# Side-chain changes in a minibinder for a Citrobacter DUF1330 protein

The target is the DUF1330 domain-containing protein from Citrobacter sp. C1.

Target sequence: MFKKNLLVVLTACTLIFTSAAPAHSVEVTSHAYVIANYDIKDPTIYQKYKDVAGPLVQKYNGKVTVFNESVKAKEGRPHSLFAIAEFPSIEYAERFYNSPEYTAVKKLRVASTDGWVIITKGN

Starting binder: DRIAEIDREMERLLRAMVAALQRDDRETEGAPREDRRRIERDFWREFDGLLAESRRLMAERARQ

In silico complex, binder last:
Amino acid sequence: MFKKNLLVVLTACTLIFTSAAPAHSVEVTSHAYVIANYDIKDPTIYQKYKDVAGPLVQKYNGKVTVFNESVKAKEGRPHSLFAIAEFPSIEYAERFYNSPEYTAVKKLRVASTDGWVIITKGN
Amino acid sequence: DRIAEIDREMERLLRAMVAALQRDDRETEGAPREDRRRIERDFWREFDGLLAESRRLMAERARQ
């Protein structure tokens, strides 16, 4: 009675393995995208925006993966310029967009273009 | 090495261009219309000078 009960209690406590690792060791974070579609109204100011914004995207761990000034519309009425900056996650994209640096720099884009910008997660 | 020096200088120039943009915003806020033209002229002169130097460094970097 003593040996069996003590062994079962010790085995149960030892074998509970409450430290069993989660099934997932690392969750892969989805990339996120800053997506822009606009027309250029002032090419001189817009070029200055590009020259400053490009390095700033890189500083925030982003990469411009799409940049086309003259997209081929299939449906609807998109603006002519389409761009995508890819970031490691939604948190990275938001940090870039809401940064003090980009808040200042984006005024050059707003002054020189007409259109829209969004942020979205990827799959 | 020269690429590392260029990258440090370009980062300094980026910060300076951002600071100029932020300063222009502060100085134009609430400024009379007659002062806004002068403030913006001084801003563009500073900003364009910084940008020209940044472009020169980018061109040099590409040759390394």
């Amino acid at each position: 009675m003593f040996k069996k009960n003590l062994l079962v209690v010790l085995t149960a406590c030892t074998l509970i393995f409450t430290s069993a690792a989660p099934a997932h060791s690392v969750e892969v974070t989805s990339h996120a995208y800053v997506i822009a579609n606009y027309d250029i109204k002032d090419p001189t100011i817009y070029q200055k925006y590009k020259d400053v914004a490009g390095p700033l995207v890189q500083k925030y761990n982003g990469k411009v993966t799409v940049f086309n000034e003259s997209v081929k519309a299939k449906e609807g009425r998109p603006h002519s310029l389409f761009a995508i900056a890819e970031f490691p996650s939604i948190e990275y994209a938001e940090r870039f967009y809401n940064s003090p640096e980009y808040t200042a720099v984006k005024k050059l884009r707003v002054a020189s273009t007409d259109g829209w910008v969004i942020i979205t997660k990827g799959n | 090495d020269r690429i590392a020096e260029i990258d440090r200088e370009m980062e300094r120039l980026l910060r300076a261009m951002v600071a100029a943009l932020q300063r222009d915003d502060r100085e134009t806020e609430g400024a009379p219309r007659e002062d806004r033209r002068r403030i913006e002229r001084d801003f563009w002169r500073e900003f364009d000078g910084l940008l020209a130097e940044s472009r020169r460094l980018m061109a040099e970097r590409a040759r390394q």

All structures and changes in binding described here come from calculation, not experiment.

## Arg55→Asn

Arg55→Asn, in the binder's second helix, is predicted to strengthen binding. The arginine forms a salt bridge with target Asp51, whereas the shorter asparagine lies against that residue and hydrogen-bonds to it. A compact amide may suit this spot because it has less flexibility to lose on binding. Binder Phe47 also trades target Lys48 for Leu108. This candidate becomes the parent sequence, on which further changes are made.

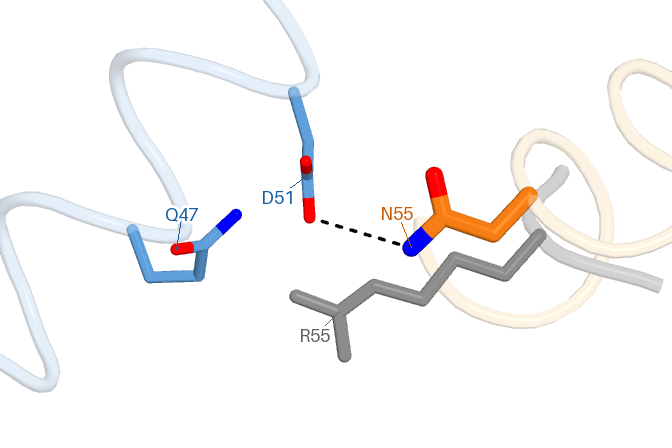
Arg55→Asn beside target Gln47 and Asp51, with the old side chain in gray, the new one in orange and target residues in blue. Only one of the repeated predictions is pictured each time, with dashes for its possible hydrogen bonds; the description keeps to bonds found in a majority of the models.

## Leu21→Ala/Gln22→Phe

With Leu21→Ala/Gln22→Phe in the first helix, the binder is predicted to bind far worse. Leu21 normally rests on a nonpolar patch formed by target Ala104, Val105 and Leu108, while Gln22 only grazes the surface. The candidate docks differently, with Ala21 against target Lys48 and Phe22 among Ile45, Lys107, Leu108 and Ala111. The ring's new contacts apparently cannot make up for the original fit.

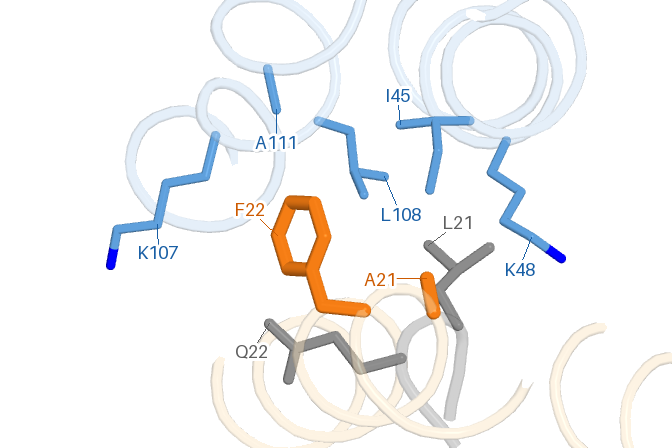
Leu21→Ala/Gln22→Phe with target Ile45, Lys48, Lys107, Leu108 and Ala111, the parent overlaid on the new pose.

## Leu51→Tyr/Ser54→Tyr

The calculation favors Leu51→Tyr/Ser54→Tyr, both in the second helix. Binder Tyr51 keeps the leucine's packing against target Lys48 and Asp51 and adds a hydrogen bond to the aspartate. Tyr54 brushes target Asp51 and Pro55, where serine makes no lasting contact. The gain comes even though binder Glu11 loses its salt bridge to target Lys59 and binder Asn55 loses its hydrogen bond. Neither tyrosine can be credited alone, and both enter the parent sequence.

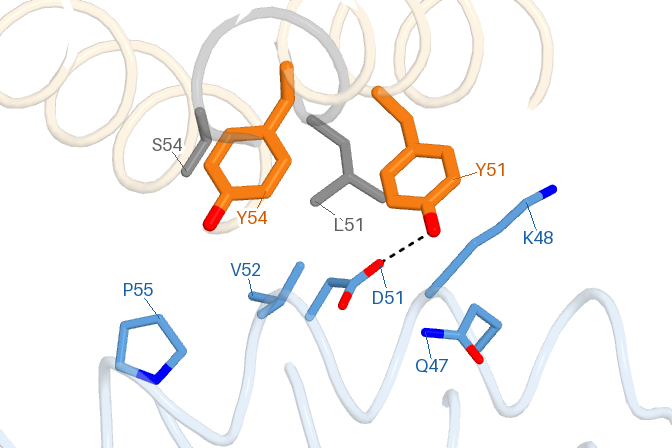
Leu51→Tyr/Ser54→Tyr with target Gln47, Lys48, Asp51, Val52 and Pro55.

## Leu21→Ala

On its own, Leu21→Ala is predicted to weaken binding. Alanine touches target Ala104 and Lys107 but no longer reaches Val105 or Leu108, and the binder shifts. A methyl group is probably too small to cover the nonpolar patch, which would also help explain the earlier candidate containing Ala21. Leucine stays.

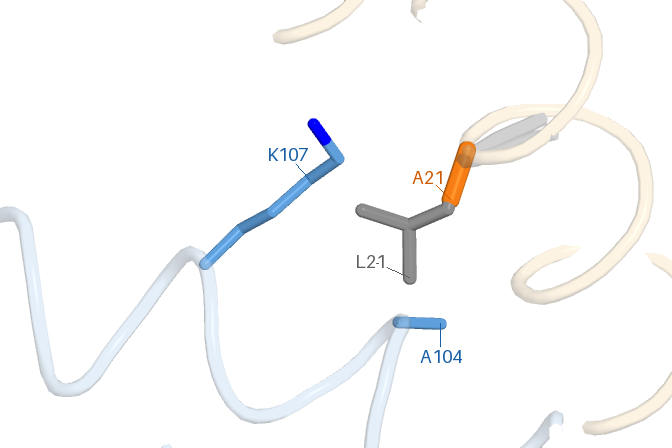
Leu21→Ala near target Ala104 and Lys107, with the parent superposed on the new pose.

## Tyr54→Arg

Tyr54→Arg is strongly disfavored by the calculation. The binder's tyrosine lightly touches target Asp51 and Pro55; arginine merely skims Asp51 and forms no salt bridge. As the pose shifts, binder Leu14 and Met17 leave target Val52, and binder Leu21 leaves Ala104. A flat ring may suit the proline better than a flexible charged chain, although such light contacts hardly explain so large a loss.

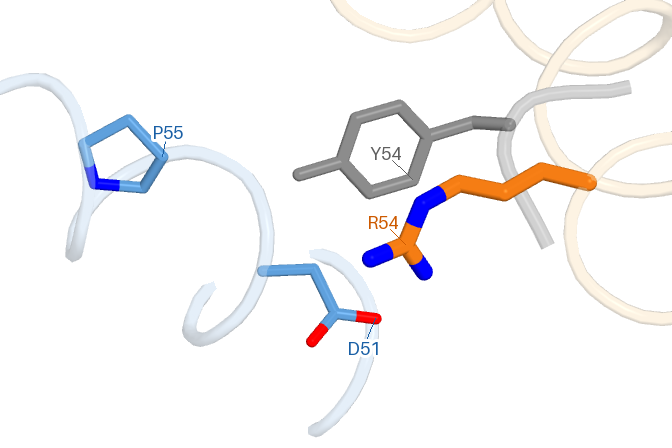
Tyr54→Arg next to target Asp51 and Pro55.

## Asp25→Pro/Phe47→Leu

Asp25→Pro/Phe47→Leu is predicted to be very harmful, and no reliable bound arrangement emerges. In the parent sequence, Asp25 on the first helix pairs with target Lys107, and Phe47 on the second lies against target Lys48 and Leu108. Proline removes the charge and may distort the helix, while leucine offers less surface than the ring. Either could be responsible.

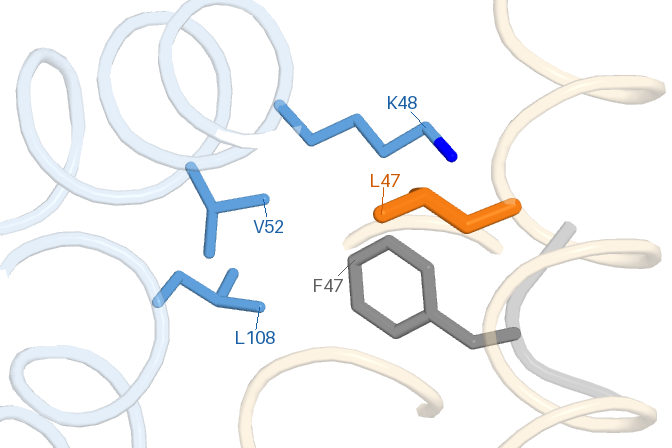
Phe47→Leu near target Lys48, Val52 and Leu108, with the candidate placed in the parent's pose.

## Tyr51→Val

A binder carrying Tyr51→Val is predicted to bind much worse. Valine still touches target Asp51, but the hydrogen bond and the packing on target Lys48 disappear, and the pose moves. Leucine serves here in earlier parents without that hydrogen bond, so valine's short reach is the likelier problem, perhaps along with its weaker preference for helices.

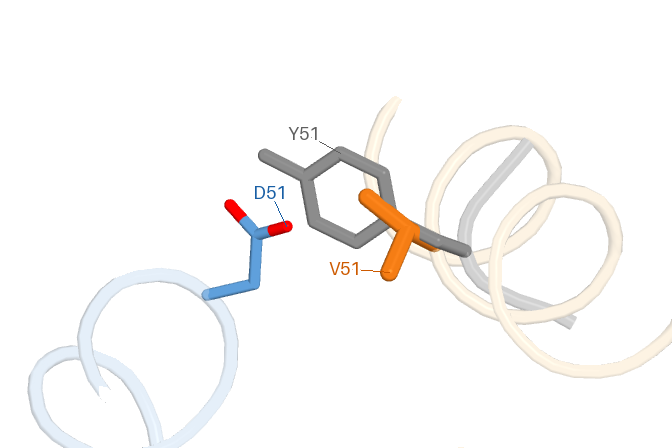
Tyr51→Val beside target Asp51, with the parent overlaid on the new pose.

## Tyr51→Leu/Met58→Asn

Tyr51→Leu/Met58→Asn is predicted to be helpful. The restored leucine packs against target Lys48 and gives up the tyrosine's contacts with target Asp51. Farther along the second helix, Met58 grazes target Asp51, whereas Asn58 grazes Pro55. Binder Glu11 regains its salt bridge to target Lys59, though it also comes near the like-charged Glu101, and binder Leu14 moves from target Val52 to Glu101. These contacts do not single out a cause. Both changes join Tyr54 and Asn55 in the parent sequence.

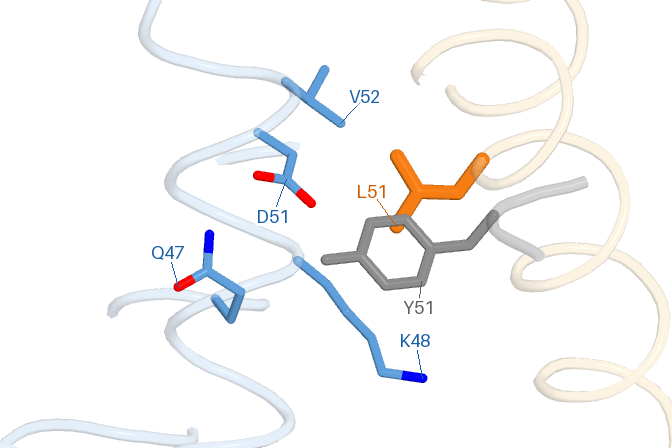
Tyr51→Leu with target Gln47, Lys48, Asp51 and Val52.

## Asp25→Arg/Asn58→Met

The calculation strongly disfavors Asp25→Arg/Asn58→Met and cannot place the binder with confidence. Arginine puts a positive charge where the binder's aspartate pairs with target Lys107, and methionine replaces an asparagine that only brushes target Pro55. Because earlier parents dock with Met58, the charge reversal is the stronger suspect, though it is not tested alone.

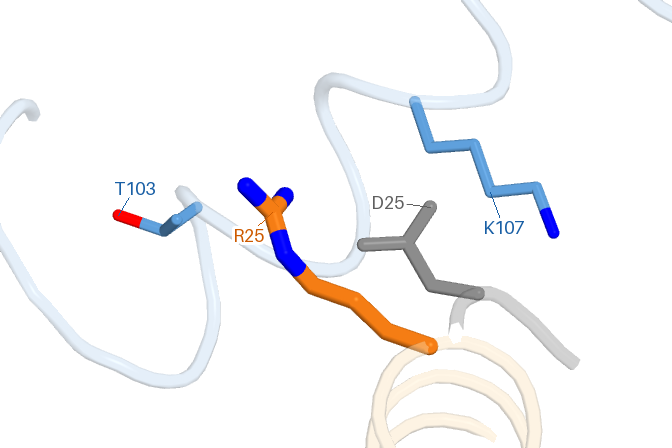
Asp25→Arg near target Thr103 and Lys107.

## Leu51→Gln

Leu51→Gln is predicted to weaken binding sharply. Glutamine loses the leucine's contact with target Lys48 and makes only glancing contact with target Asp51. Binder Phe47 also slips from target Leu108 to Val52. Lysine has a hydrocarbon stem beneath its charged tip, and leucine or tyrosine plausibly covers that stem better than a polar amide does.

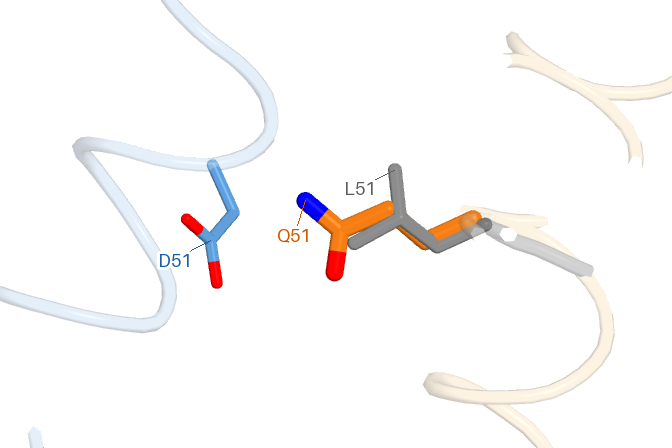
Leu51→Gln beside target Asp51, with the parent superposed on the new pose.

## Glu11→Ile

Glu11→Ile, in the first helix, is predicted to be very harmful. Isoleucine cannot replace the salt bridge to target Lys59 and finds no stable partner. Binder Leu14 and Val18 also lose their contacts with target Glu101 and Ala104, respectively. In this parent, the ion pair appears to be worth more than relief from any repulsion between binder Glu11 and target Glu101.

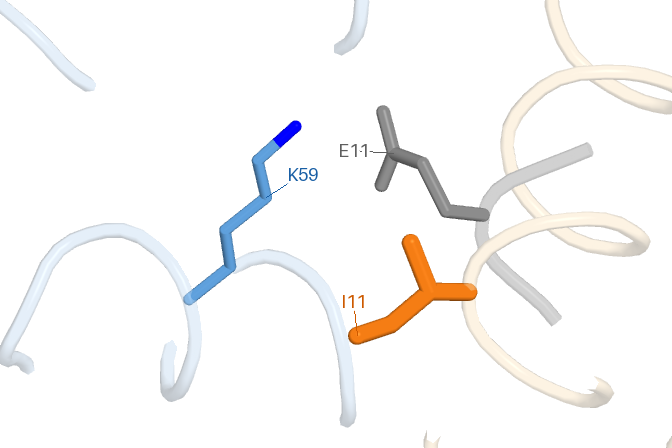
Glu11→Ile next to target Lys59.

## Tyr54→His/Asn55→Phe

With Tyr54→His/Asn55→Phe, the binder is predicted to bind far worse, and its position becomes uncertain. In the parent sequence, Tyr54 now rests on target Pro55, and Asn55 hydrogen-bonds to target Asp51. Histidine offers the proline a smaller, more polar ring, and phenylalanine has no side-chain donor for the aspartate. Both are plausible costs, but their shares cannot be separated.

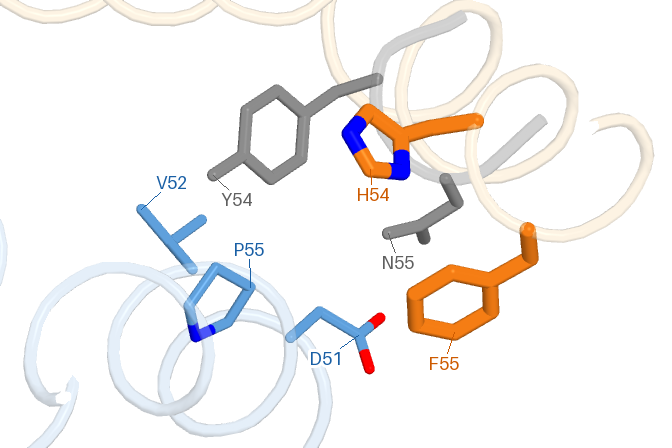
Tyr54→His/Asn55→Phe near target Asp51, Val52 and Pro55, with the candidate placed in the parent's pose.

## Glu11→Asn/Leu14→Phe

Glu11→Asn/Leu14→Phe is disfavored by the calculation. Asn11 forfeits the salt bridge to target Lys59, while Phe14 keeps the leucine's contact with target Glu101 and extends to Val52 and Leu56. Elsewhere, binder Tyr54 lifts off target Pro55. The predicted loss is smaller than with Ile11, so the ring may compensate in part, or asparagine may simply be the milder replacement.

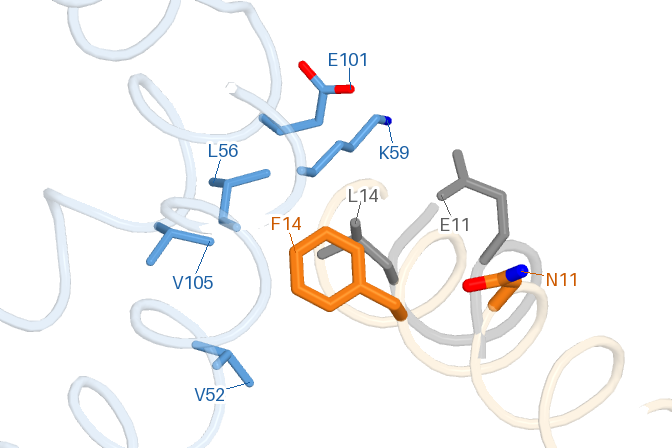
Glu11→Asn/Leu14→Phe with target Val52, Leu56, Lys59, Glu101 and Val105.

## Gln22→Arg/Asn55→Lys

Gln22→Arg/Asn55→Lys is predicted to be harmless, leaving binding about the same. Binder position 22 stays at the margin, brushing target Pro100 in place of Ala104. Lys55 still lies against target Asp51 and exchanges the hydrogen bond for a salt bridge. Together with the earlier Arg55 result, this suggests that a positive charge is acceptable here but brings no evident advantage. The parent sequence is kept.

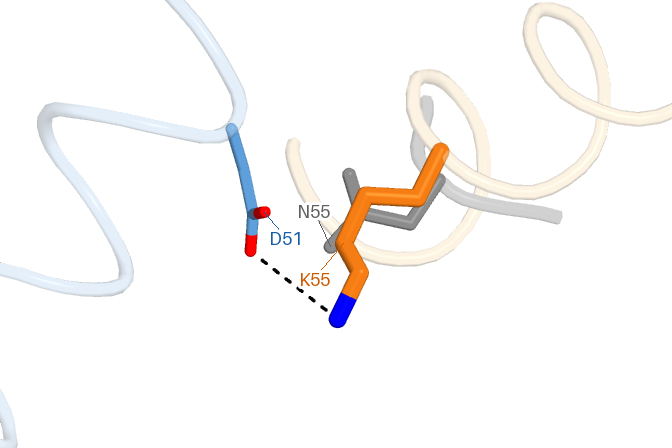
Asn55→Lys beside target Asp51.

## Val18→Ser/Phe47→Ile

Val18→Ser/Phe47→Ile is predicted to weaken binding severely, with no dependable model of the complex. In the parent sequence, Val18 sits against target Glu101 and Ala104, and Phe47 against target Leu108. Both replacements shrink the nonpolar face, one on each helix. This candidate and the one with Leu47 hint that the ring matters, but each carries a second change.

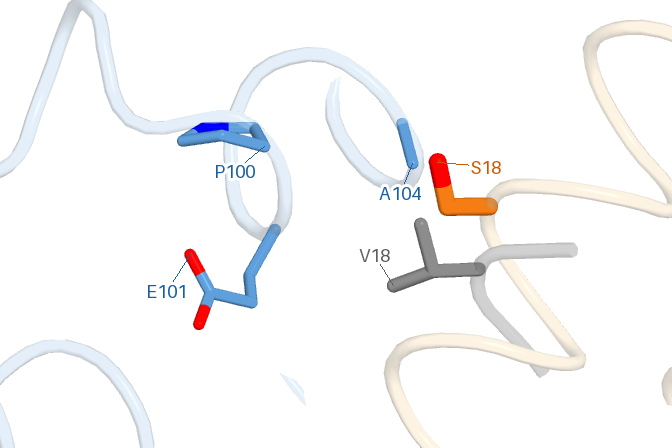
Val18→Ser near target Pro100, Glu101 and Ala104.

## Glu11→Arg/Leu51→Glu

The calculation strongly disfavors Glu11→Arg/Leu51→Glu. Arg11 loses the pairing with target Lys59 and has no lasting contact. Binder Glu51 does gain a salt bridge to target Lys48, but it also presses against the like-charged target Asp51, which may cancel the benefit. Single replacements at each position are already costly in this parent, so both changes may contribute.

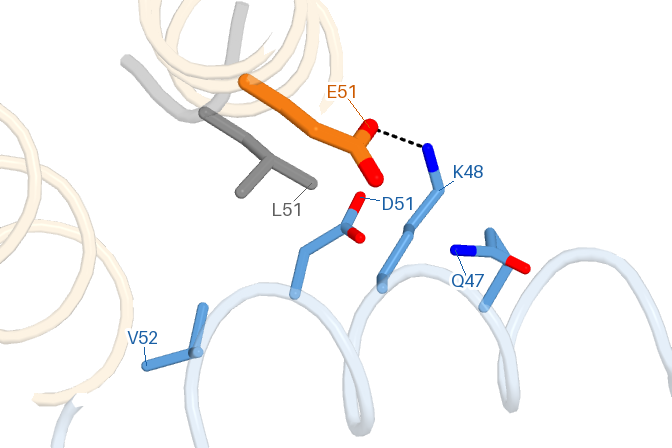
Leu51→Glu with target Gln47, Lys48, Asp51 and Val52.

## Arg2→Asn/Met17→Thr

A binder with Arg2→Asn/Met17→Thr, both in the first helix, is predicted to bind much worse. Position 2 has no consistent contact with the target in either form. Met17 packs against target Val52, which the shorter threonine scarcely reaches, and binder Leu14 and Val18 lose contacts as well. Thr17 is the likelier cause, although an effect of Asn2 on the helix cannot be excluded.

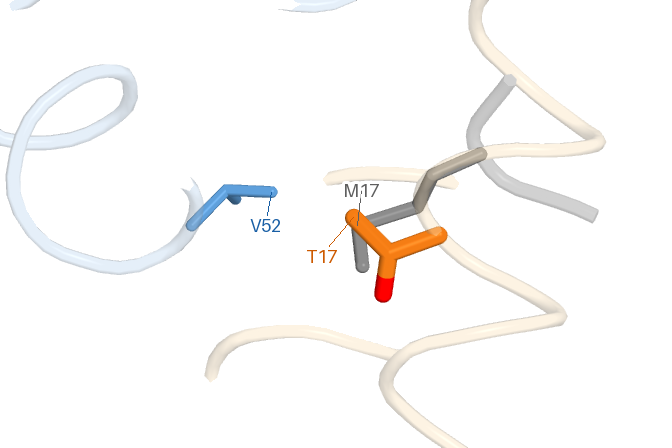
Met17→Thr next to target Val52.

## Asp48→Tyr

Asp48→Tyr, in the second helix, is predicted to be very harmful. The binder's aspartate forms a salt bridge with target Lys48, whereas tyrosine hydrogen-bonds to target Asp51. The binder shifts, its Asp24 takes over the lysine, and its Met17 and Leu21 leave target Val52 and Ala104/Val105, respectively. The original ion pair probably helps keep these nonpolar contacts aligned.

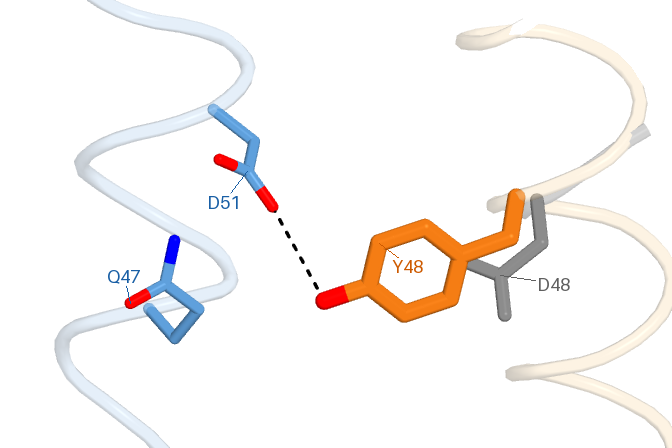
Asp48→Tyr near target Gln47 and Asp51, with the parent overlaid on the new pose.

## What this target wants from a binder

The best design is the candidate from Tyr51→Leu/Met58→Asn, which differs from the start by Ser54→Tyr/Arg55→Asn/Met58→Asn. It is predicted to bind far better than the starting binder, and its interface is modelled with confidence.

Final binder: DRIAEIDREMERLLRAMVAALQRDDRETEGAPREDRRRIERDFWREFDGLLAEYNRLNAERARQ

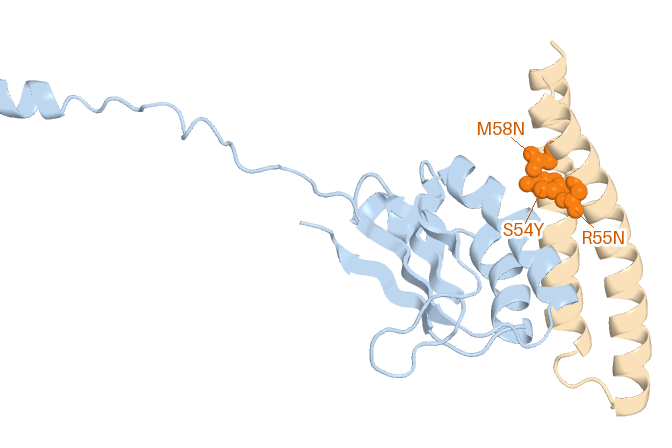
The whole final complex, with the target in pale blue, the binder in pale orange and side chains that differ from the start as orange spheres.

The predictions favor a nonpolar face shared between the binder's two helices and laid across a helical surface of the target. Leu21 covers target Ala104, Val105 and Leu108, and Leu51 lies along target Lys48; both positions appear to need nonpolar bulk with enough reach, which tyrosine also supplies at 51. Met17 on target Val52, Val18 on Ala104 and Phe47 on Leu108 look worth keeping, though the evidence comes from paired changes. Binder Leu14 and Trp44 complete the face, but the first is never varied alone and the second is never varied at all.

Around this face, the calculations favor acidic side chains opposite the target's lysines: binder Glu11 with Lys59, Asp48 with Lys48 and, less directly tested, Asp25 with Lys107. They also favor tyrosine at binder position 54, over target Pro55, and a hydrogen-bond donor at 55, beside target Asp51, where asparagine outperforms arginine. The contribution of Asn58 remains unresolved.

The predictions argue against shortening the nonpolar side chains or making them polar, and against removing or reversing the acidic charges. A new hydrogen bond or salt bridge is no assurance of better predicted binding, particularly when it comes at the expense of existing packing.